# Minibinder mutations against a TACK group phosphoribosyltransferase

The binder covers a surface of a TACK group phosphoribosyltransferase made of several loops and one face of a helix. Arginines and lysines are spread across it, and one loop presents proline, tryptophan and isoleucine. The binder has 90 residues and meets this surface mainly with its first helix, assisted by the second and third.

Target sequence: MVGAKFIALTWDEIDEMLNKIAERVKESGFKPDVILGISKGGIIPAAILSDRLGVDSDIIGVRYYKNIGRVMRRPEILQHVSIELRGKRVLVIDDVADTGHSLQLVMRYVRKRGAEKVMTCTLHYKPWAIIKPDYFLTETKAWIIYPWEINETVESIAKSLERRRLGEGEIKKELRRMEVPERIVREILHLIGKTPQS

Starting binder sequence: GRLYDYYEVEDYVAYFVTTAGRAFYEKYEEPSPEQVGLFDAFKAYSFAALDAASEAAGGLFSEEDFDDLEDELEDAADELFRRAEEVANR

The two are predicted to dock like this:
Amino acid sequence: MVGAKFIALTWDEIDEMLNKIAERVKESGFKPDVILGISKGGIIPAAILSDRLGVDSDIIGVRYYKNIGRVMRRPEILQHVSIELRGKRVLVIDDVADTGHSLQLVMRYVRKRGAEKVMTCTLHYKPWAIIKPDYFLTETKAWIIYPWEINETVESIAKSLERRRLGEGEIKKELRRMEVPERIVREILHLIGKTPQS
Amino acid sequence: GRLYDYYEVEDYVAYFVTTAGRAFYEKYEEPSPEQVGLFDAFKAYSFAALDAASEAAGGLFSEEDFDDLEDELEDAADELFRRAEEVANR
């Protein structure tokens, strides 16, 4: 079986990545008037990039539904921007371009509101995403653990491992092979131990 | 029957392409440049097929229009994996 590979980011690594993105934006000559973070993964990156570029930021809330067959639920804008976008140069940021659907939706939204130019950035990019961000640092196939989503990731991994019916020792070995940080390993094992087996 | 607008069908195509892409990159952990090119061509083809189908349908897809596009995408994905495997076996 091909197991998932994980990359776990520390806050220091996040800071360094955003410094590099800010440098790339400056070097490209693009001068954004506003930075839009896509909720939730883009919130913290937007705030940091706003500081580094000296540009105001705002948040856009998007809900994207997983579609199965033709029973479709359209992606929704849950929280609209408060900043006027007409005539503005907009930099949209998210943590990762996994599918690219949220980026596509937000680009459409921003253009419809009269933005002069829209550029996109992420920390990570998955090679299967429908949109390649204008700025990104790392292309990877790995599952990424951002410091702002630890509990969600722990729950997802725990559920996946419980379905495989592995013993505790084997779970520890698998998580360490995946390079999951020890603190997160402990949280996963704790959550699994709370679930009744019978 | 139900009619689908362009964006509903585009969302399906995006889902289809990313699902096939995950499977492709899981199967070929370190794909050759030729294999990467095959996937990129599949991605481009899929969205071109959407646009062509939308134009032919006048911007509103019937169930039959959607069925035809879905079949075309499935055939394209099968061809992608067939050709990538041929490259792998050279």

All structures and effects described here are predictions from a structural model, plausible but not verified by measurement. Each mutant is built on and compared with the template, meaning the best design so far.

## Helix 1 beside the target's T99 and I130

Carrying T18N, the binder is predicted to bind much like the template. Its T18, in helix 1, rests against target T99. Asparagine keeps that contact and adds a hydrogen bond to the backbone of target W128, while binder Y12 and Y15 reach target G69 and N67, respectively. The extra contacts bring no evident benefit, and threonine stays.

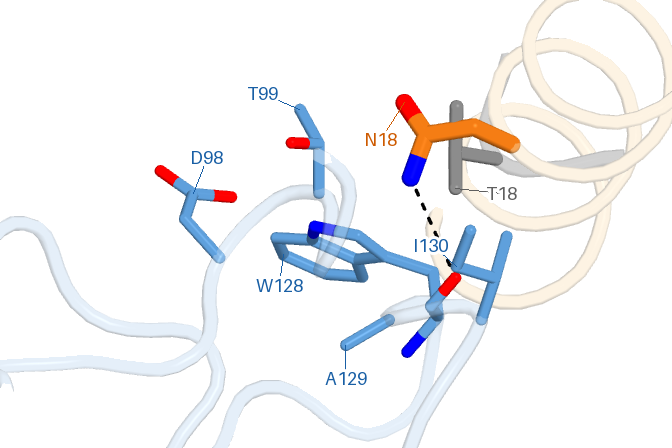
T18N near target T99, W128 and I130, with the old side chain gray, the new one orange and target residues blue. Only one of the repeated predictions is pictured each time, with dashes for its possible hydrogen bonds; a bond that most other predictions lack is treated as absent in the text.

Predicted affinity following A14I turns out far lower. Binder A14 lies one helical turn from position 18, against target I130. With isoleucine there, the model cannot place the binder reliably, so there are no new contacts to read. A bulky, branched side chain may not fit where the helix runs close to the target.

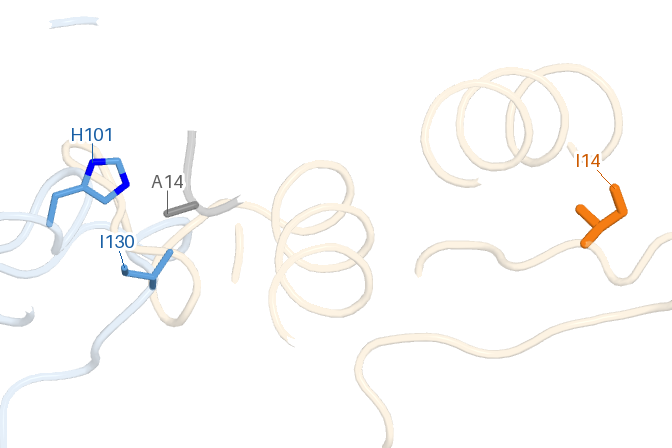
A14I laid onto the template's pose, beside target H101 and I130.

## Around the target's R70 loop

Evaluated together, Y4D and D67I neither help nor hurt modelled binding. Binder Y4, in the loop before helix 1, lies against target R70, and binder D67 in helix 3 forms a salt bridge with the same arginine. Neither replacement keeps a stable contact, and binder D5 and E8 also let go of target R74. These contacts appear to contribute little, and the template is unchanged.

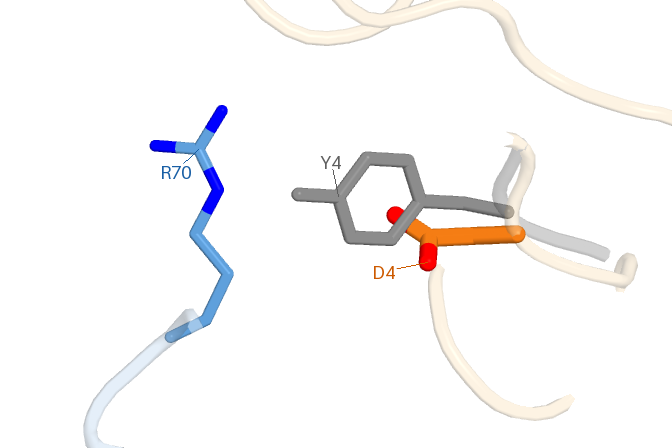
Y4D beside target R70.

Following Y12R and E63D, computed binding is essentially unaltered. Binder Y12 in helix 1 only grazes target G69 and M72, whereas arginine settles against M72. In helix 3, the shorter aspartate preserves the salt bridge to target R70. Binder Y4 gains a contact with target V71, and binder E8 loses one with target R74. Neither mutation is kept.

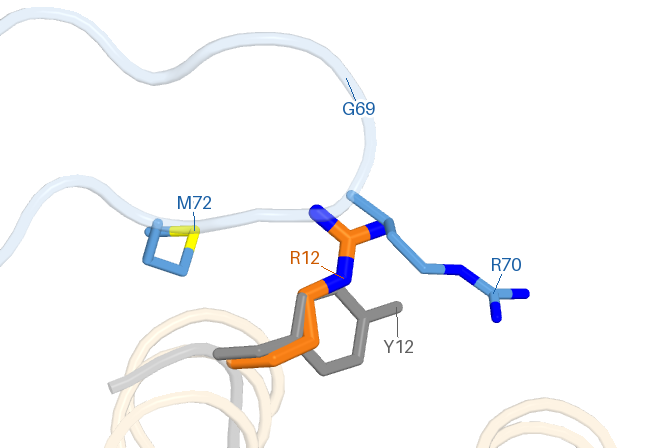
Y12R with target G69, R70 and M72.

## Helix 1 between the target's loops and helix

It seems from the model that T18Y, placed in the template, is favorable to binding. Threonine touches only target T99, while tyrosine spans both T99 and W128. The broad aromatic ring plausibly fills the space between the two loops. The gain comes despite the loss of binder R22's salt bridge to target D98, and of the contacts from binder E8 and A14 to target R74 and I130. T18Y joins the template.

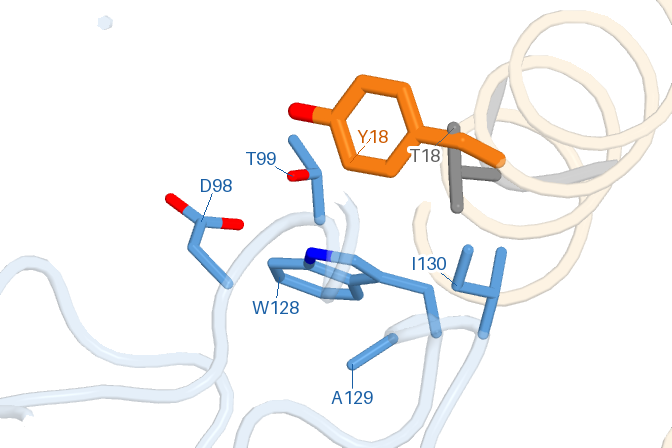
T18Y among target D98, T99, W128 and I130.

With Y12E, the binder is expected to bind about as well as the template. Binder Y12 now leans on target M72, and glutamate merely brushes target R70, V71 and M72. Binder Y15 and the backbone of A14 pick up contacts with target H101. Since neither charge has made a difference at position 12, it looks peripheral, and tyrosine remains.

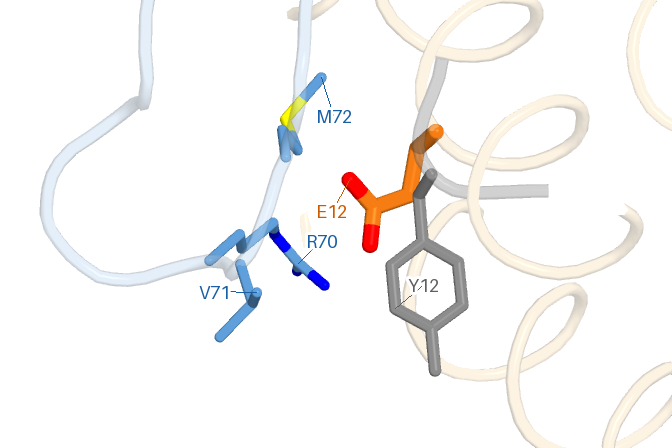
Y12E alongside target R70, V71 and M72.

Modelled affinity after A14S comes out higher. In this template, binder A14 makes only glancing contact with target H101, Q104 and I130. Serine adds a hydroxyl that hydrogen bonds to Q104. The likely advantage is a polar contact obtained with very little extra bulk. A14S is carried forward.

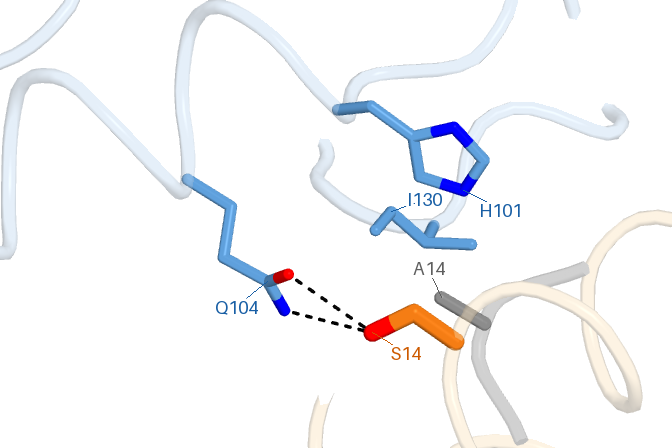
A14S with target H101, Q104 and I130.

Assessed as a pair, S14I and R22M hurt predicted binding. Isoleucine trades serine's hydrogen bond to target Q104 for packing against H101 and I130. Methionine, further along helix 1, lies on target W128 as arginine did. Binder D11 gives up a salt bridge with target R108 and engages H101, while binder E10 and V17 lose their packing against target Q104 and I130. Bulk at position 14 again seems to unsettle the helix, though R22M may share the blame.

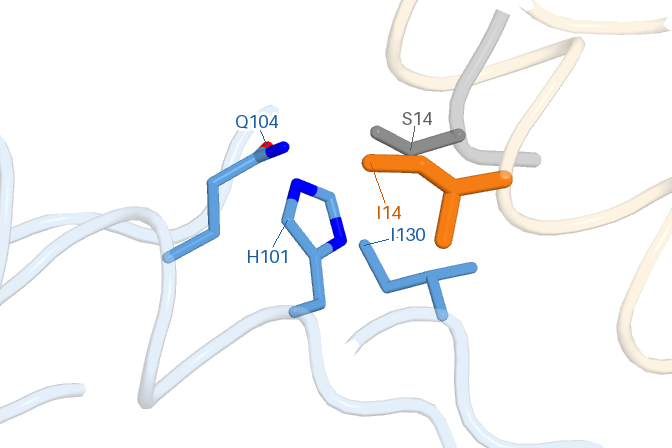
S14I beside target H101, Q104 and I130.

Following Y18M, computed binding is sharply reduced. Binder Y18 sits against target T99 and W128, and the methionine mutant yields no dependable bound structure. Methionine is hydrophobic but flexible and has no flat ring, which suggests that nonpolar character alone is not enough here.

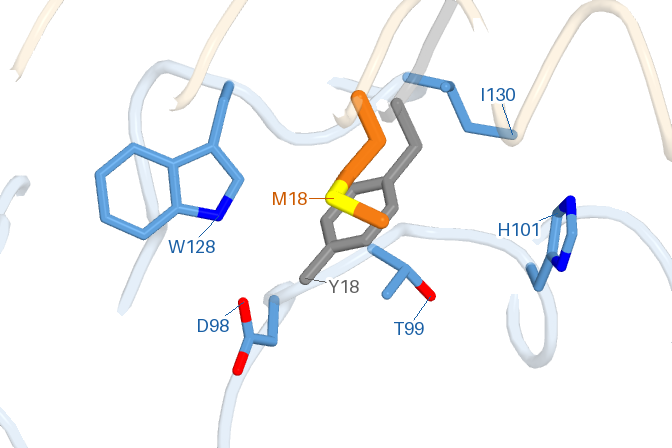
Y18M with target T99, H101 and W128.

In the model, Y18W appears unfavorable to binding. Tryptophan touches target T99 and W128 just as tyrosine does, so the contacts do not explain the drop. Its larger ring system may fit less well, or the tyrosine hydroxyl may suit the partly polar surroundings. The template keeps Y18.

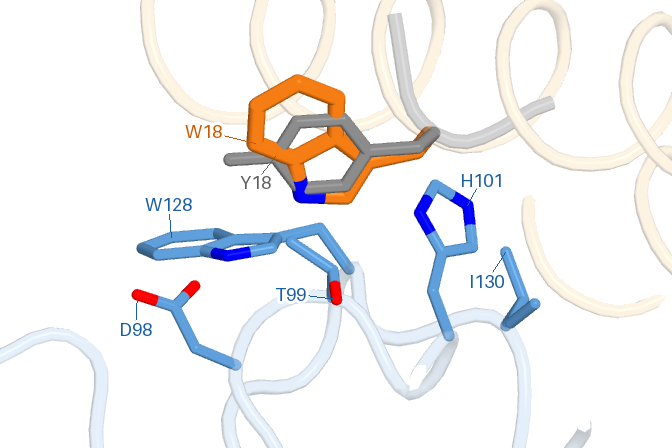
Y18W among target D98, T99, H101 and W128.

Carrying E10R, the binder is predicted to bind far worse than the template. Binder E10 faces the target helix, lying against Q104 and forming a salt bridge with R108. The mutant has no reliable placement on the target. Reversing the charge would remove the salt bridge and bring two arginines together, a probable cause of the loss.

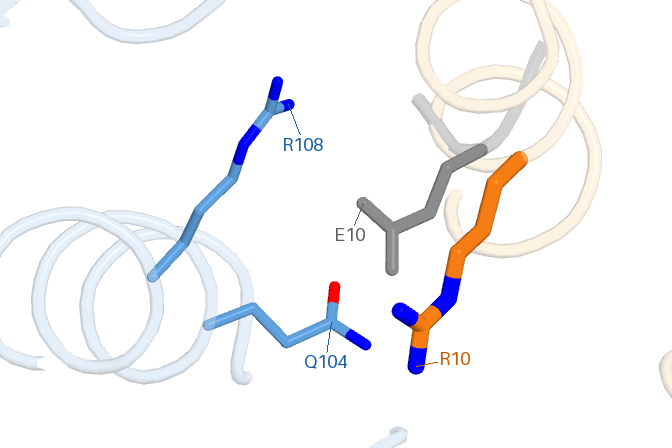
E10R opposite target Q104 and R108.

Computed affinity following Y15D turns out higher. Binder Y15 simply rests on target N67. Aspartate hydrogen bonds to target Y64, N67 and H101, as well as to the N67 backbone, and sits against Y64. A short carboxylate seems well suited to this cluster of hydrogen bond donors. The backbone of binder D11 also bonds to target Y64, and binder E8 and F66 meet target R74 and M72, respectively. Y15D enters the template.

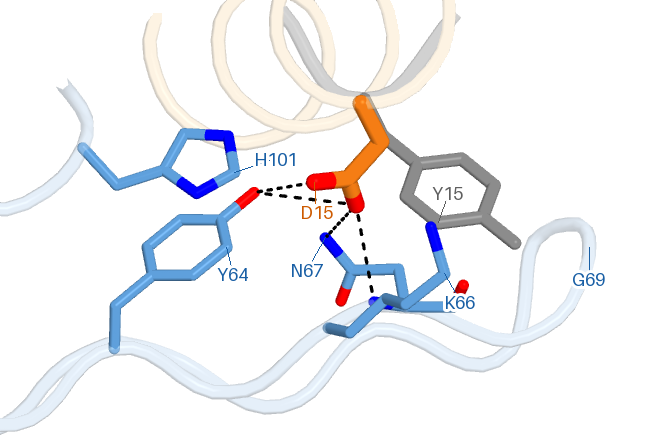
Y15D with target Y64, K66, N67 and H101.

When evaluated, Y18S greatly hurts modelled binding. Serine still touches target T99 but falls short of W128. Binder D11 and D15 lose part of their network with target Y64 and N67, so the ring may also help position the neighboring turns of the helix. New contacts from binder S14 to target H101 do not compensate, nor does the restored salt bridge from binder R22 to target D98.

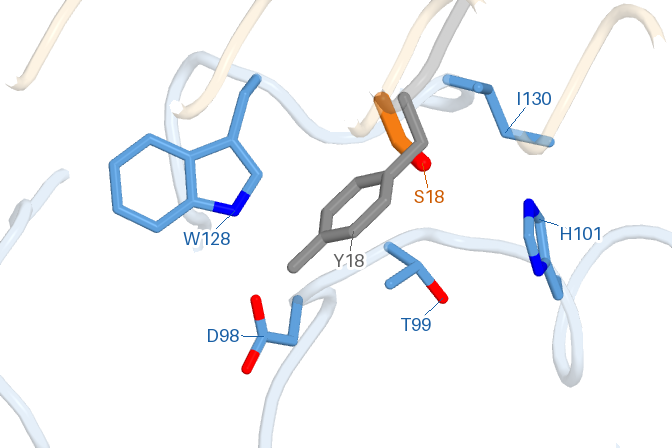
Y18S near target D98, T99, H101 and W128.

## The target's basic patches and W128 loop

After Y7E and F39W, predicted binding is enhanced. Binder Y7, near the start of helix 1, lies against target R108 and K112. Glutamate forms salt bridges with both and still lies along R108. In helix 2, tryptophan retains the phenylalanine's contact with target W128 and adds a hydrogen bond to the backbone of target P127, presumably through its ring NH. Binder D11 also gains contact with target P75. Either mutation or both could account for the gain, and they join the template together.

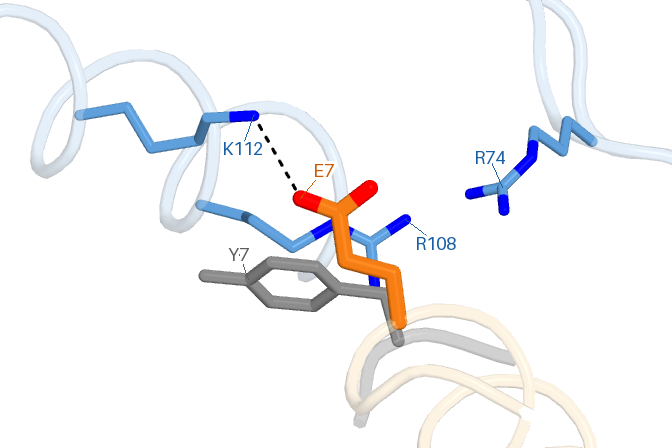
Y7E with target R74, R108 and K112.

It seems from the model that K43I and F66E together are strongly unfavorable to binding. Binder K43 in helix 2 hydrogen bonds to the backbone of target A129 and lies on I130, while isoleucine scarcely reaches either. Binder F66 in helix 3 rests on target R70, and glutamate finds no lasting partner there despite its complementary charge. The binder shifts: its D11 and D15 pair with target R74, its D5 loses that arginine, and its Y4 leaves target R70 and M72. The effects of the two mutations cannot be separated, and neither is kept.

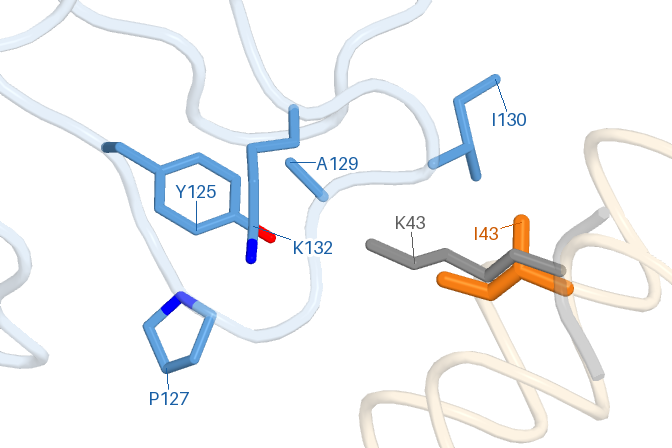
K43I beside target P127, A129 and I130.

With Y18N, the binder is expected to bind worse than the template. Asparagine touches target T99 and hydrogen bonds to the W128 backbone, but lacks tyrosine's packing against W128. Binder R22 regains its salt bridge to target D98, and binder Y25 reaches target K141, without making up the difference. Asparagine matches threonine in the starting design, so trailing tyrosine here is consistent.

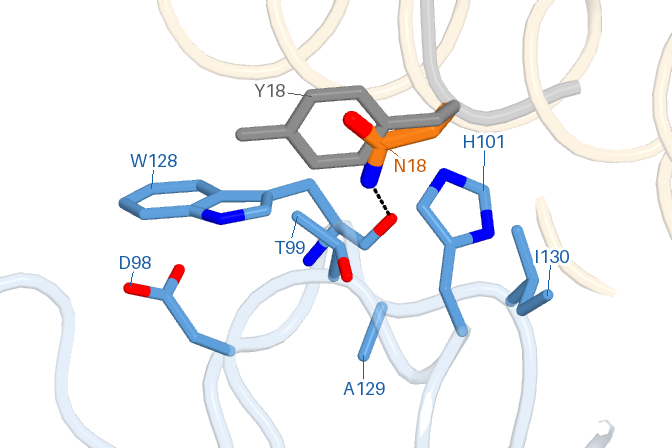
Y18N among target D98, T99, W128 and A129.

## The interface as a whole

The best design combines Y7E, A14S, Y15D, T18Y and F39W. It is predicted to bind far better than the starting design, and its interface is modelled with confidence.

Final binder sequence: GRLYDYEEVEDYVSDFVYTAGRAFYEKYEEPSPEQVGLWDAFKAYSFAALDAASEAAGGLFSEEDFDDLEDELEDAADELFRRAEEVANR

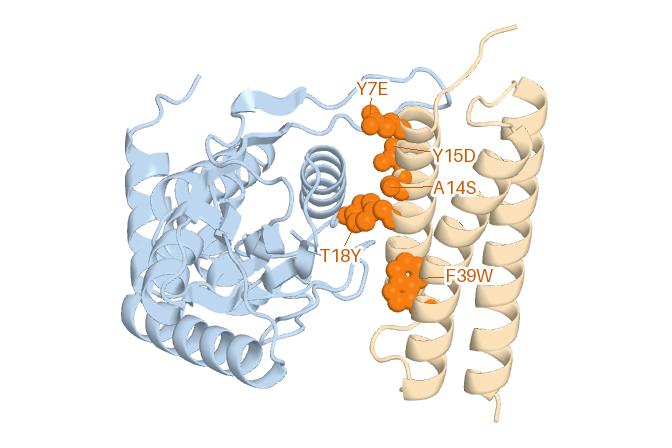
The final complex, with the target pale blue, the binder pale orange and side chains that differ from the start as orange spheres.

The predictions favor an interface carried by binder helix 1. Glutamates at positions 7 and 10 complement the positive face of the target helix, with both reaching R108 and E7 also reaching K112. Position 14 suits a small hydrogen bonding residue, serine, facing target Q104. Position 15 suits aspartate among target Y64, N67 and H101. At position 18, tyrosine against target T99 and W128 is the best of the residues tried. In helix 2, the favored design has W39 and K43 bonding to the backbone of the target's W128 loop, although the evidence for positions 7, 39 and 43 comes only from double mutants.

The predictions argue against a positive charge at binder position 10, branched bulk at 14, smaller, flexible or larger substitutes for tyrosine at 18, and replacing K43 and F66 together. Binder positions 4, 12, 63 and 67, around the target's R70 loop, tolerate the mutations tried but show no predicted gain from them.